# Reading the interface between a minibinder and a PqqD family protein

A tyrosine sits at the centre of this binding site, offering its backbone for strand pairing and its ring for side chains to lean against. It belongs to the target, a PqqD family protein from Sphingomonadales, and the binder is a 72-residue miniprotein.

Target sequence: MPGLQLQNRVVVNPAVLSTAVDGSVVLMDIESGRYFGFDPIATDIWTAIAQPCTIDSLCQDLAARYDAPIEQIRISVLAFLTDLQRKKLIEISPE

Starting binder sequence: SPKTRRTRKLPPAEDGGEGQYHANFLRSSSDEIVKSYLEKIKDAFNKKLIDERIIDIEFDRDKVELTLTFEN

Predicted starting complex, target first:
Amino acid sequence: MPGLQLQNRVVVNPAVLSTAVDGSVVLMDIESGRYFGFDPIATDIWTAIAQPCTIDSLCQDLAARYDAPIEQIRISVLAFLTDLQRKKLIEISPE
Amino acid sequence: SPKTRRTRKLPPAEDGGEGQYHANFLRSSSDEIVKSYLEKIKDAFNKKLIDERIIDIEFDRDKVELTLTFEN
């Protein structure tokens, strides 16, 4: 399976039920039969990909908000999205 | 058609991956806090569900597992 690239577009899997409670997101994925909970930063990412966006634009938006080096954000976001893709929580398209 | 009820047992996200935040919160919280939190989750999900609703959510502290009861 090819790795994620900055030009890939990402969006939440519409089959995953999610809601926000007390500033964090809980997901109940009926297909996998598991529940997931995200901390505040992961919640921001999940919320941002409720509509399709490129990974590059997501990283730029996070860099503007979190005052962190863009290279570190890219590494962290790619690792996180790779994990979500493995769990089938997001959908990926080429561009 | 008549009402039906079904249950789903949901274990938490696997260890070592993202998504453990709520499992850790629920495991370390008192029964009263857990009950209040699960009522909030139930109410929030019920605003989004179509054709069925969650009538109960229980937490098994030993298994760190949620049990949802649906009614349609």
């Amino acid at each position: 399976m090819p790795g994620l690239q900055l030009q890939n577009r990402v969006v939440v899997n519409p089959a995953v039920l999610s809601t926000a409670v007390d500033g964090s997101v809980v997901l109940m994925d009926i297909e996998s039969g598991r529940y997931f909970g995200f901390d505040p930063i992961a919640t921001d990412i999940w919320t941002a990909i409720a509509q399709p966006c490129t990974i590059d634009s997501l990283c730029q938006d996070l860099a503007a908000r979190y005052d962190a080096p863009i290279e570190q954000i890219r590494i962290s976001v790619l690792a996180f999205l790779t994990d979500l893709q493995r769990k089938k929580l997001i959908e990926i398209s080429p561009e | 058609s008549p009402k039906t009820r079904r249950t789903r047992k949901l274990p938490p996200a696997e260890d070592g991956g993202e998504g453990q935040y709520h499992a850790n919160f629920l495991r370390s919280s008192s029964d009263e806090i857990v009950k209040s939190y699960l009522e909030k989750i139930k109410d929030a999900f019920n605003k989004k569900l179509i054709d069925e609703r969650i009538i109960d959510i229980e937490f098994d502290r030993d298994k760190v597992e949620l049990t949802l009861t649906f009614e349609n």

Each effect reflects a model's assessment of the interface, so structures and outcomes are computed, not measured. Every candidate makes one swap in the template, the best binder so far, and replaces it only by ranking higher.

## The loop and the first strand

Binder E18, in a loop, rests against target F80 while its backbone hydrogen-bonds to target D83 and K87. Is the E18A candidate better, worse or the same as the starting template?

Prediction: Better, and E18A joins the template. Alanine keeps the F80 contact and the bond to D83, although the bond to K87 goes, as does one between binder H22 and target S24. Removing a negative charge near the acidic D83 may outweigh those losses.

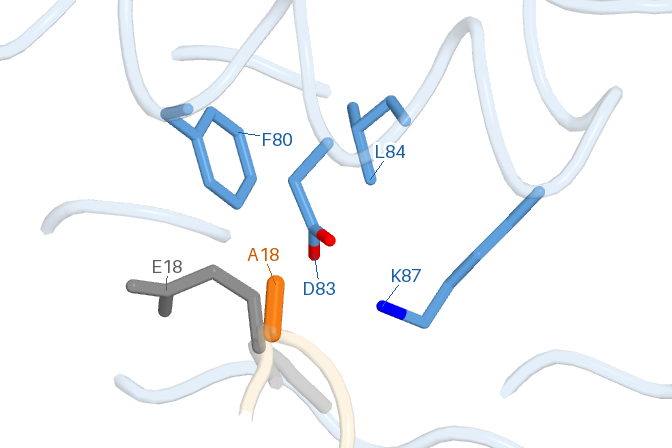
E18A is shown with target F80, D83, L84 and K87, with the old side chain gray, the new one orange and target residues blue. Only one of the repeated predictions is pictured each time, with dashes for its possible hydrogen bonds; the text counts only contacts that most of the models share.

In the first strand, binder R8 hydrogen-bonds to the backbone of target I30. How does R8G change affinity for the target?

Prediction: It probably lowers it, so R8 stays. Glycine only grazes target S32 and G33, and binder E14 loses its salt bridge to target R34. The missing hydrogen bond is a likely cause, and glycine's flexibility may also loosen the strand.

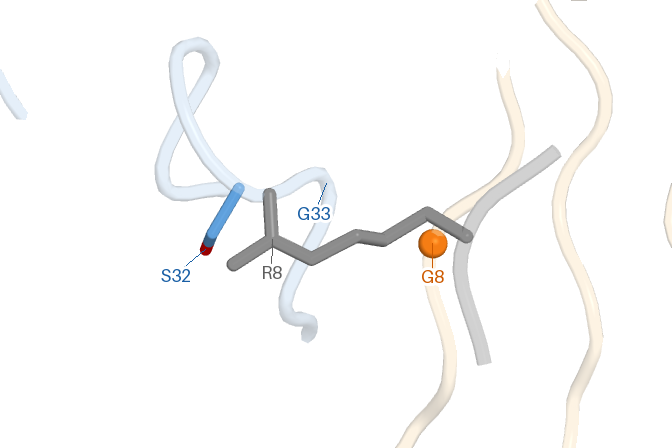
R8G is shown near target S32 and G33, with the old binder laid onto the new pose.

Further along that strand, binder P11 touches target R34 and pairs backbone to backbone with target Y35, the central tyrosine. Does the P11R candidate gain or lose affinity?

Prediction: It gains affinity, and P11R is carried forward. The backbone now pairs with target G33 as well as Y35, while binder L10 reaches target I30 and binder L26 meets Y35. Arginine puts a positive charge beside the positive R34, so the benefit probably comes from the backbone NH that proline lacks.

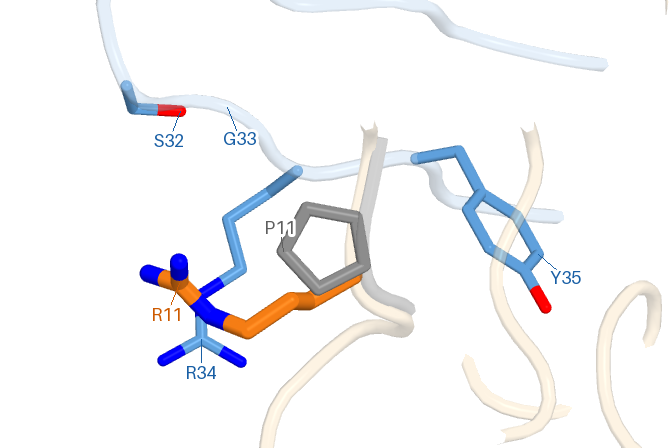
P11R is shown alongside target S32, G33, R34 and Y35.

## The third strand and the helices

Binder V64, in the third strand, hydrogen-bonds to target Y35 through its backbone. Is V64L better, worse or the same as the template?

Prediction: Worse, so valine remains. Leucine keeps that bond and binder H22 gains contact with target F36, but backbone bonds vanish between binder A18 and target D83, and between binder Y21 and target G37. The larger side chain may nudge the binder out of alignment.

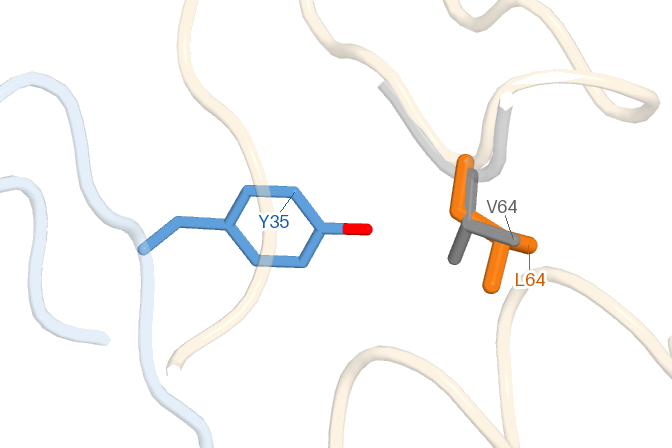
V64L is shown beside target Y35.

In the first helix, binder H22 lies against target V26 and G37. What does H22L do to affinity?

Prediction: It probably raises it by a large margin, and H22L enters the template. Leucine settles against target V26 and Y35. Target V21 gains a backbone hydrogen bond from binder Y37 and a contact with binder I41, while binder L10 and L49 let go of target I30 and L17, respectively. A nonpolar side chain likely suits this greasy patch better than histidine, whose polar ring is costly to bury without a partner.

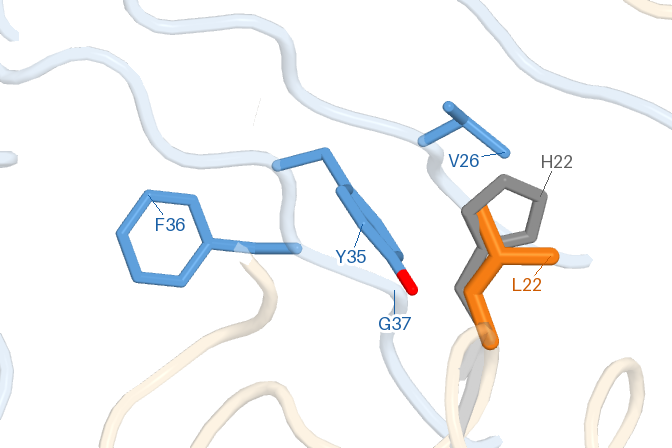
H22L is shown among target V26, Y35, F36 and G37.

Binder I41, in the second helix, now touches target V21 and V26. Does the I41S candidate gain or lose affinity?

Prediction: It loses affinity, and the template keeps I41. Serine hardly reaches either valine, and binder Y37 loses its bond to the V21 backbone. New contacts form elsewhere, including binder L22 with target F36 and Y37 with V26, but they apparently cannot replace isoleucine's hydrophobic bulk.

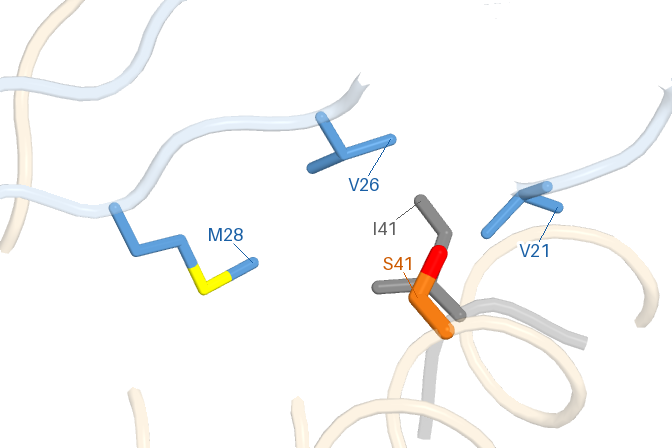
I41S is shown facing target V21, V26 and M28.

## Around the hydrophobic patch

Back in the first strand, binder L10 lies across target M28, G33, R34 and Y35. Does L10M make the binder better, worse or the same?

Prediction: About the same, so L10 stays. Methionine keeps those neighbours and extends to target D29 and I30. It seems to do the same nonpolar job, and touching more residues need not improve a design.

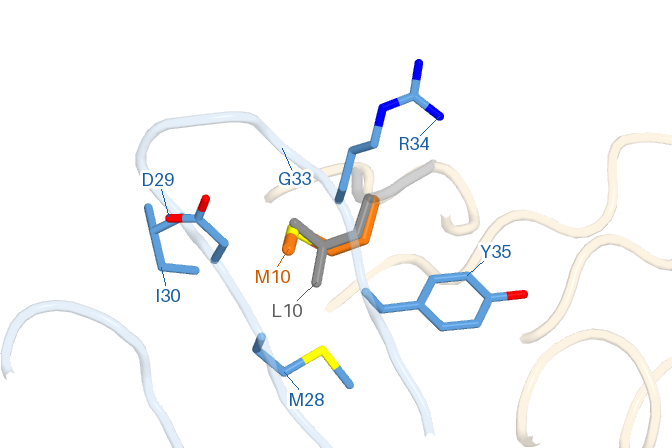
L10M is shown with target M28, D29, I30, G33, R34 and Y35.

Binder K48, in the second helix, donates a hydrogen bond to the backbone of target S18. How does K48R change affinity?

Prediction: It probably leaves it about where it is, and the swap is not kept. Arginine makes the same bond and also touches target T19. Both side chains are long, positive hydrogen-bond donors, which may make them interchangeable here.

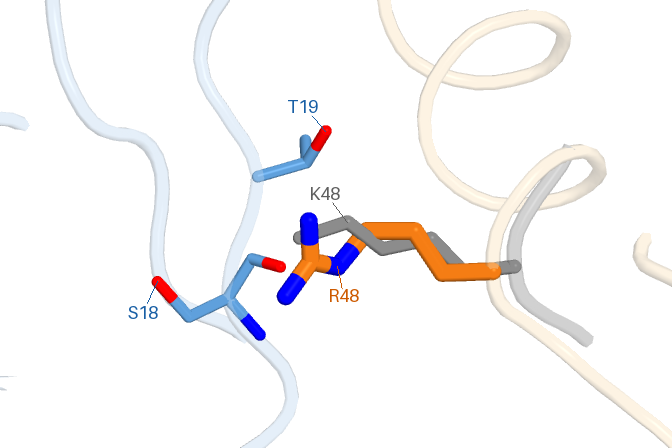
K48R is shown next to target S18 and T19.

On the same helix, binder K40 leans on target V21 and forms a salt bridge with target D22. Does K40M gain or lose affinity relative to the template?

Prediction: Neither gain nor loss, so K40 remains. Methionine retains the V21 contact and gives up the salt bridge. That ion pair may be worth little, as is common where water competes for the charges.

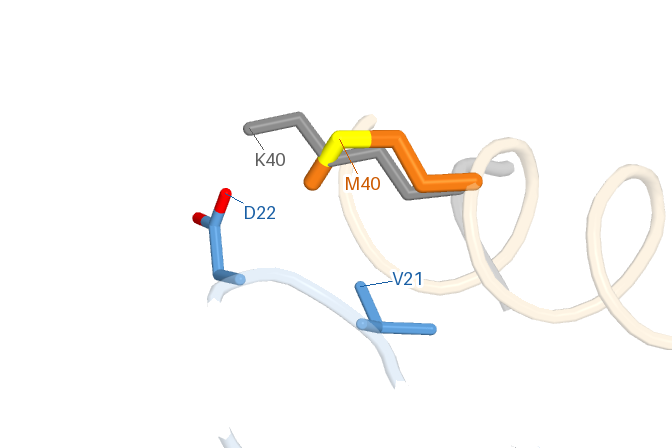
K40M is shown beside target V21 and D22.

Binder Y21, in the first helix, shares a backbone hydrogen bond with target G37 and contacts target G37, F38 and D39. Is the Y21E candidate better, worse or the same?

Prediction: Much the same, and the template is unchanged. Glutamate keeps the backbone bond and still touches F38 and D39, despite carrying the same charge as D39. Binder R11 also gains a bond to the backbone of target S32. The backbone at position 21 seems to matter more than the ring.

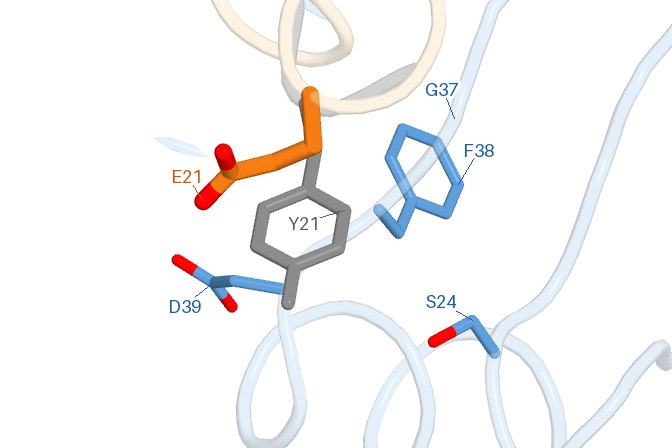
Y21E is shown with target S24, G37, F38 and D39.

## The neighbourhood of target Y35

Binder V64 still holds its backbone hydrogen bond to target Y35. How does V64S affect affinity?

Prediction: It probably makes little difference, so V64 stays. The bond persists, binder Y37 gains contact with target D22, and binder Y21 no longer rests against target G37. Since serine is tolerated and leucine is not, size may matter more here than polarity.

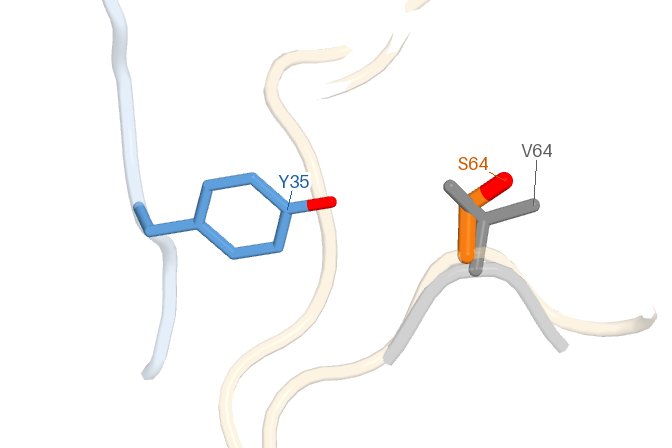
V64S is shown next to target Y35.

Binder R11 pairs with the backbones of target G33 and Y35, its charge close to target R34. Does the R11A candidate gain or lose affinity?

Prediction: Neither, and R11 stays in the template. Alanine keeps both backbone bonds and removes the meeting of like charges. This supports the inference that P11R helps by removing proline, with little owed to the arginine side chain.

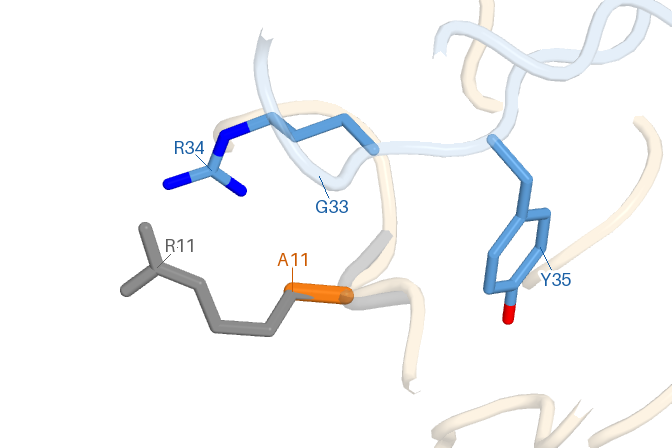
R11A is shown alongside target G33, R34 and Y35.

In the loop after the first strand, binder A13 makes a backbone bond with target Y35 and touches target F36. Is A13P better, worse or the same?

Prediction: About the same, so alanine remains. Proline keeps the F36 contact but, having no NH, loses the bond. Binder A18 gains contact with target D83, while binder Y21 eases away from target G37. These contacts do not clearly explain why the lost bond costs so little.

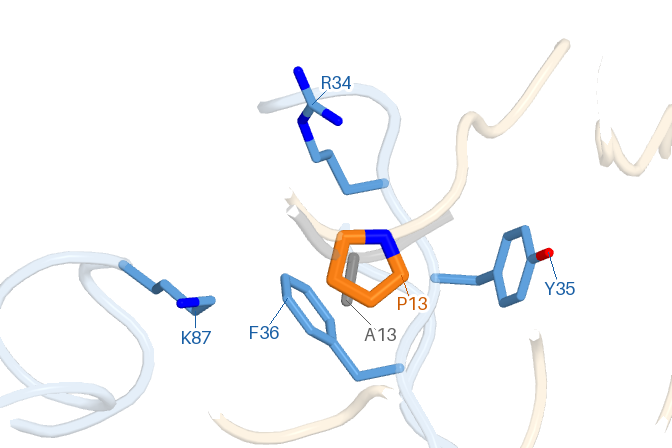
A13P is shown near target R34, Y35, F36 and K87.

Binder L10 still spans target M28, G33, R34 and Y35. What does L10T do to affinity?

Prediction: It probably leaves it roughly unchanged, and leucine stays. Threonine no longer reaches M28, and binder R8 and P12 lose their hydrogen bonds to target I30 and R34, respectively. Binder D15 gains salt bridges to target R86 and K87, though it also nears the like-charged target D83. The gains and losses may cancel.

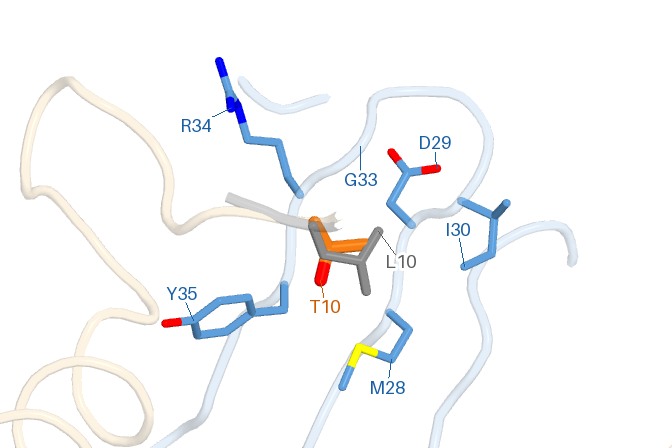
L10T is shown with target M28, D29, I30, G33, R34 and Y35.

Binder E65, in the third strand, makes only glancing contact with target Y35. Does E65F gain or lose affinity?

Prediction: No real gain or loss, so E65 is retained. Phenylalanine likewise only skims Y35, and a few contacts shift elsewhere. This side chain probably points away from the interface, leaving the ring little to do.

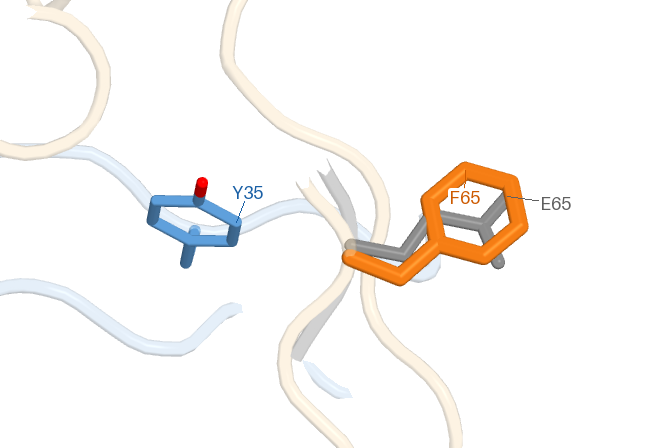
E65F is shown near target Y35.

Next along that strand, binder L66 rests against target Y35. Is the L66K candidate better, worse or the same as the template?

Prediction: Far worse, and L66 stays. The model cannot place this binder on the target reliably, so there are no new contacts to interpret. Lysine plausibly forces a charge into a nonpolar region beside Y35, and it might also disturb the binder's own fold.

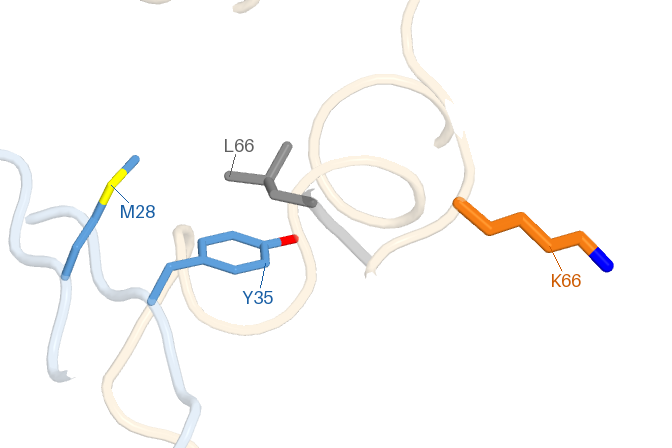
L66K is shown with target M28 and Y35, with the variant laid onto the earlier design's pose.

## The whole interface

The best design overall carries E18A, P11R and H22L. It is predicted to bind far better than the starting binder, and its interface is modelled with confidence.

Final binder sequence: SPKTRRTRKLRPAEDGGAGQYLANFLRSSSDEIVKSYLEKIKDAFNKKLIDERIIDIEFDRDKVELTLTFEN

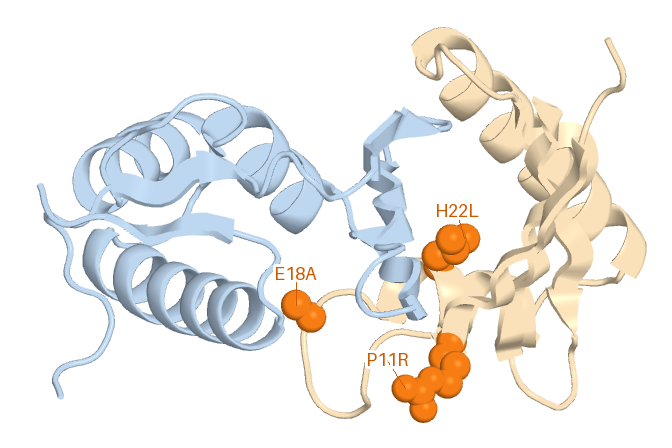
The whole final complex is shown with the target pale blue, the binder pale orange and the side chains that differ from the start as orange spheres.

The predictions favor nonpolar cover for target V21, V26, M28 and Y35. That means leucine at binder positions 22 and 66 and isoleucine at 41, where each polar or charged alternative ranks lower. Binder F45 and L68 also touch this patch, though no swap tests them.

They also favor a first strand that can pair with target G33 and Y35, with either arginine or alanine supplying a backbone NH at binder position 11, and with binder R8 reaching the backbone of target I30. Near target F80 and D83, alanine is preferred to glutamate at binder position 18.

Binder positions 10, 13, 21, 40, 48 and 65 tolerate the swaps tried, and position 64 accepts valine or serine. The choices to avoid, according to the predictions, are glycine at 8, proline at 11, serine at 41, leucine at 64 and, above all, histidine at 22 and lysine at 66.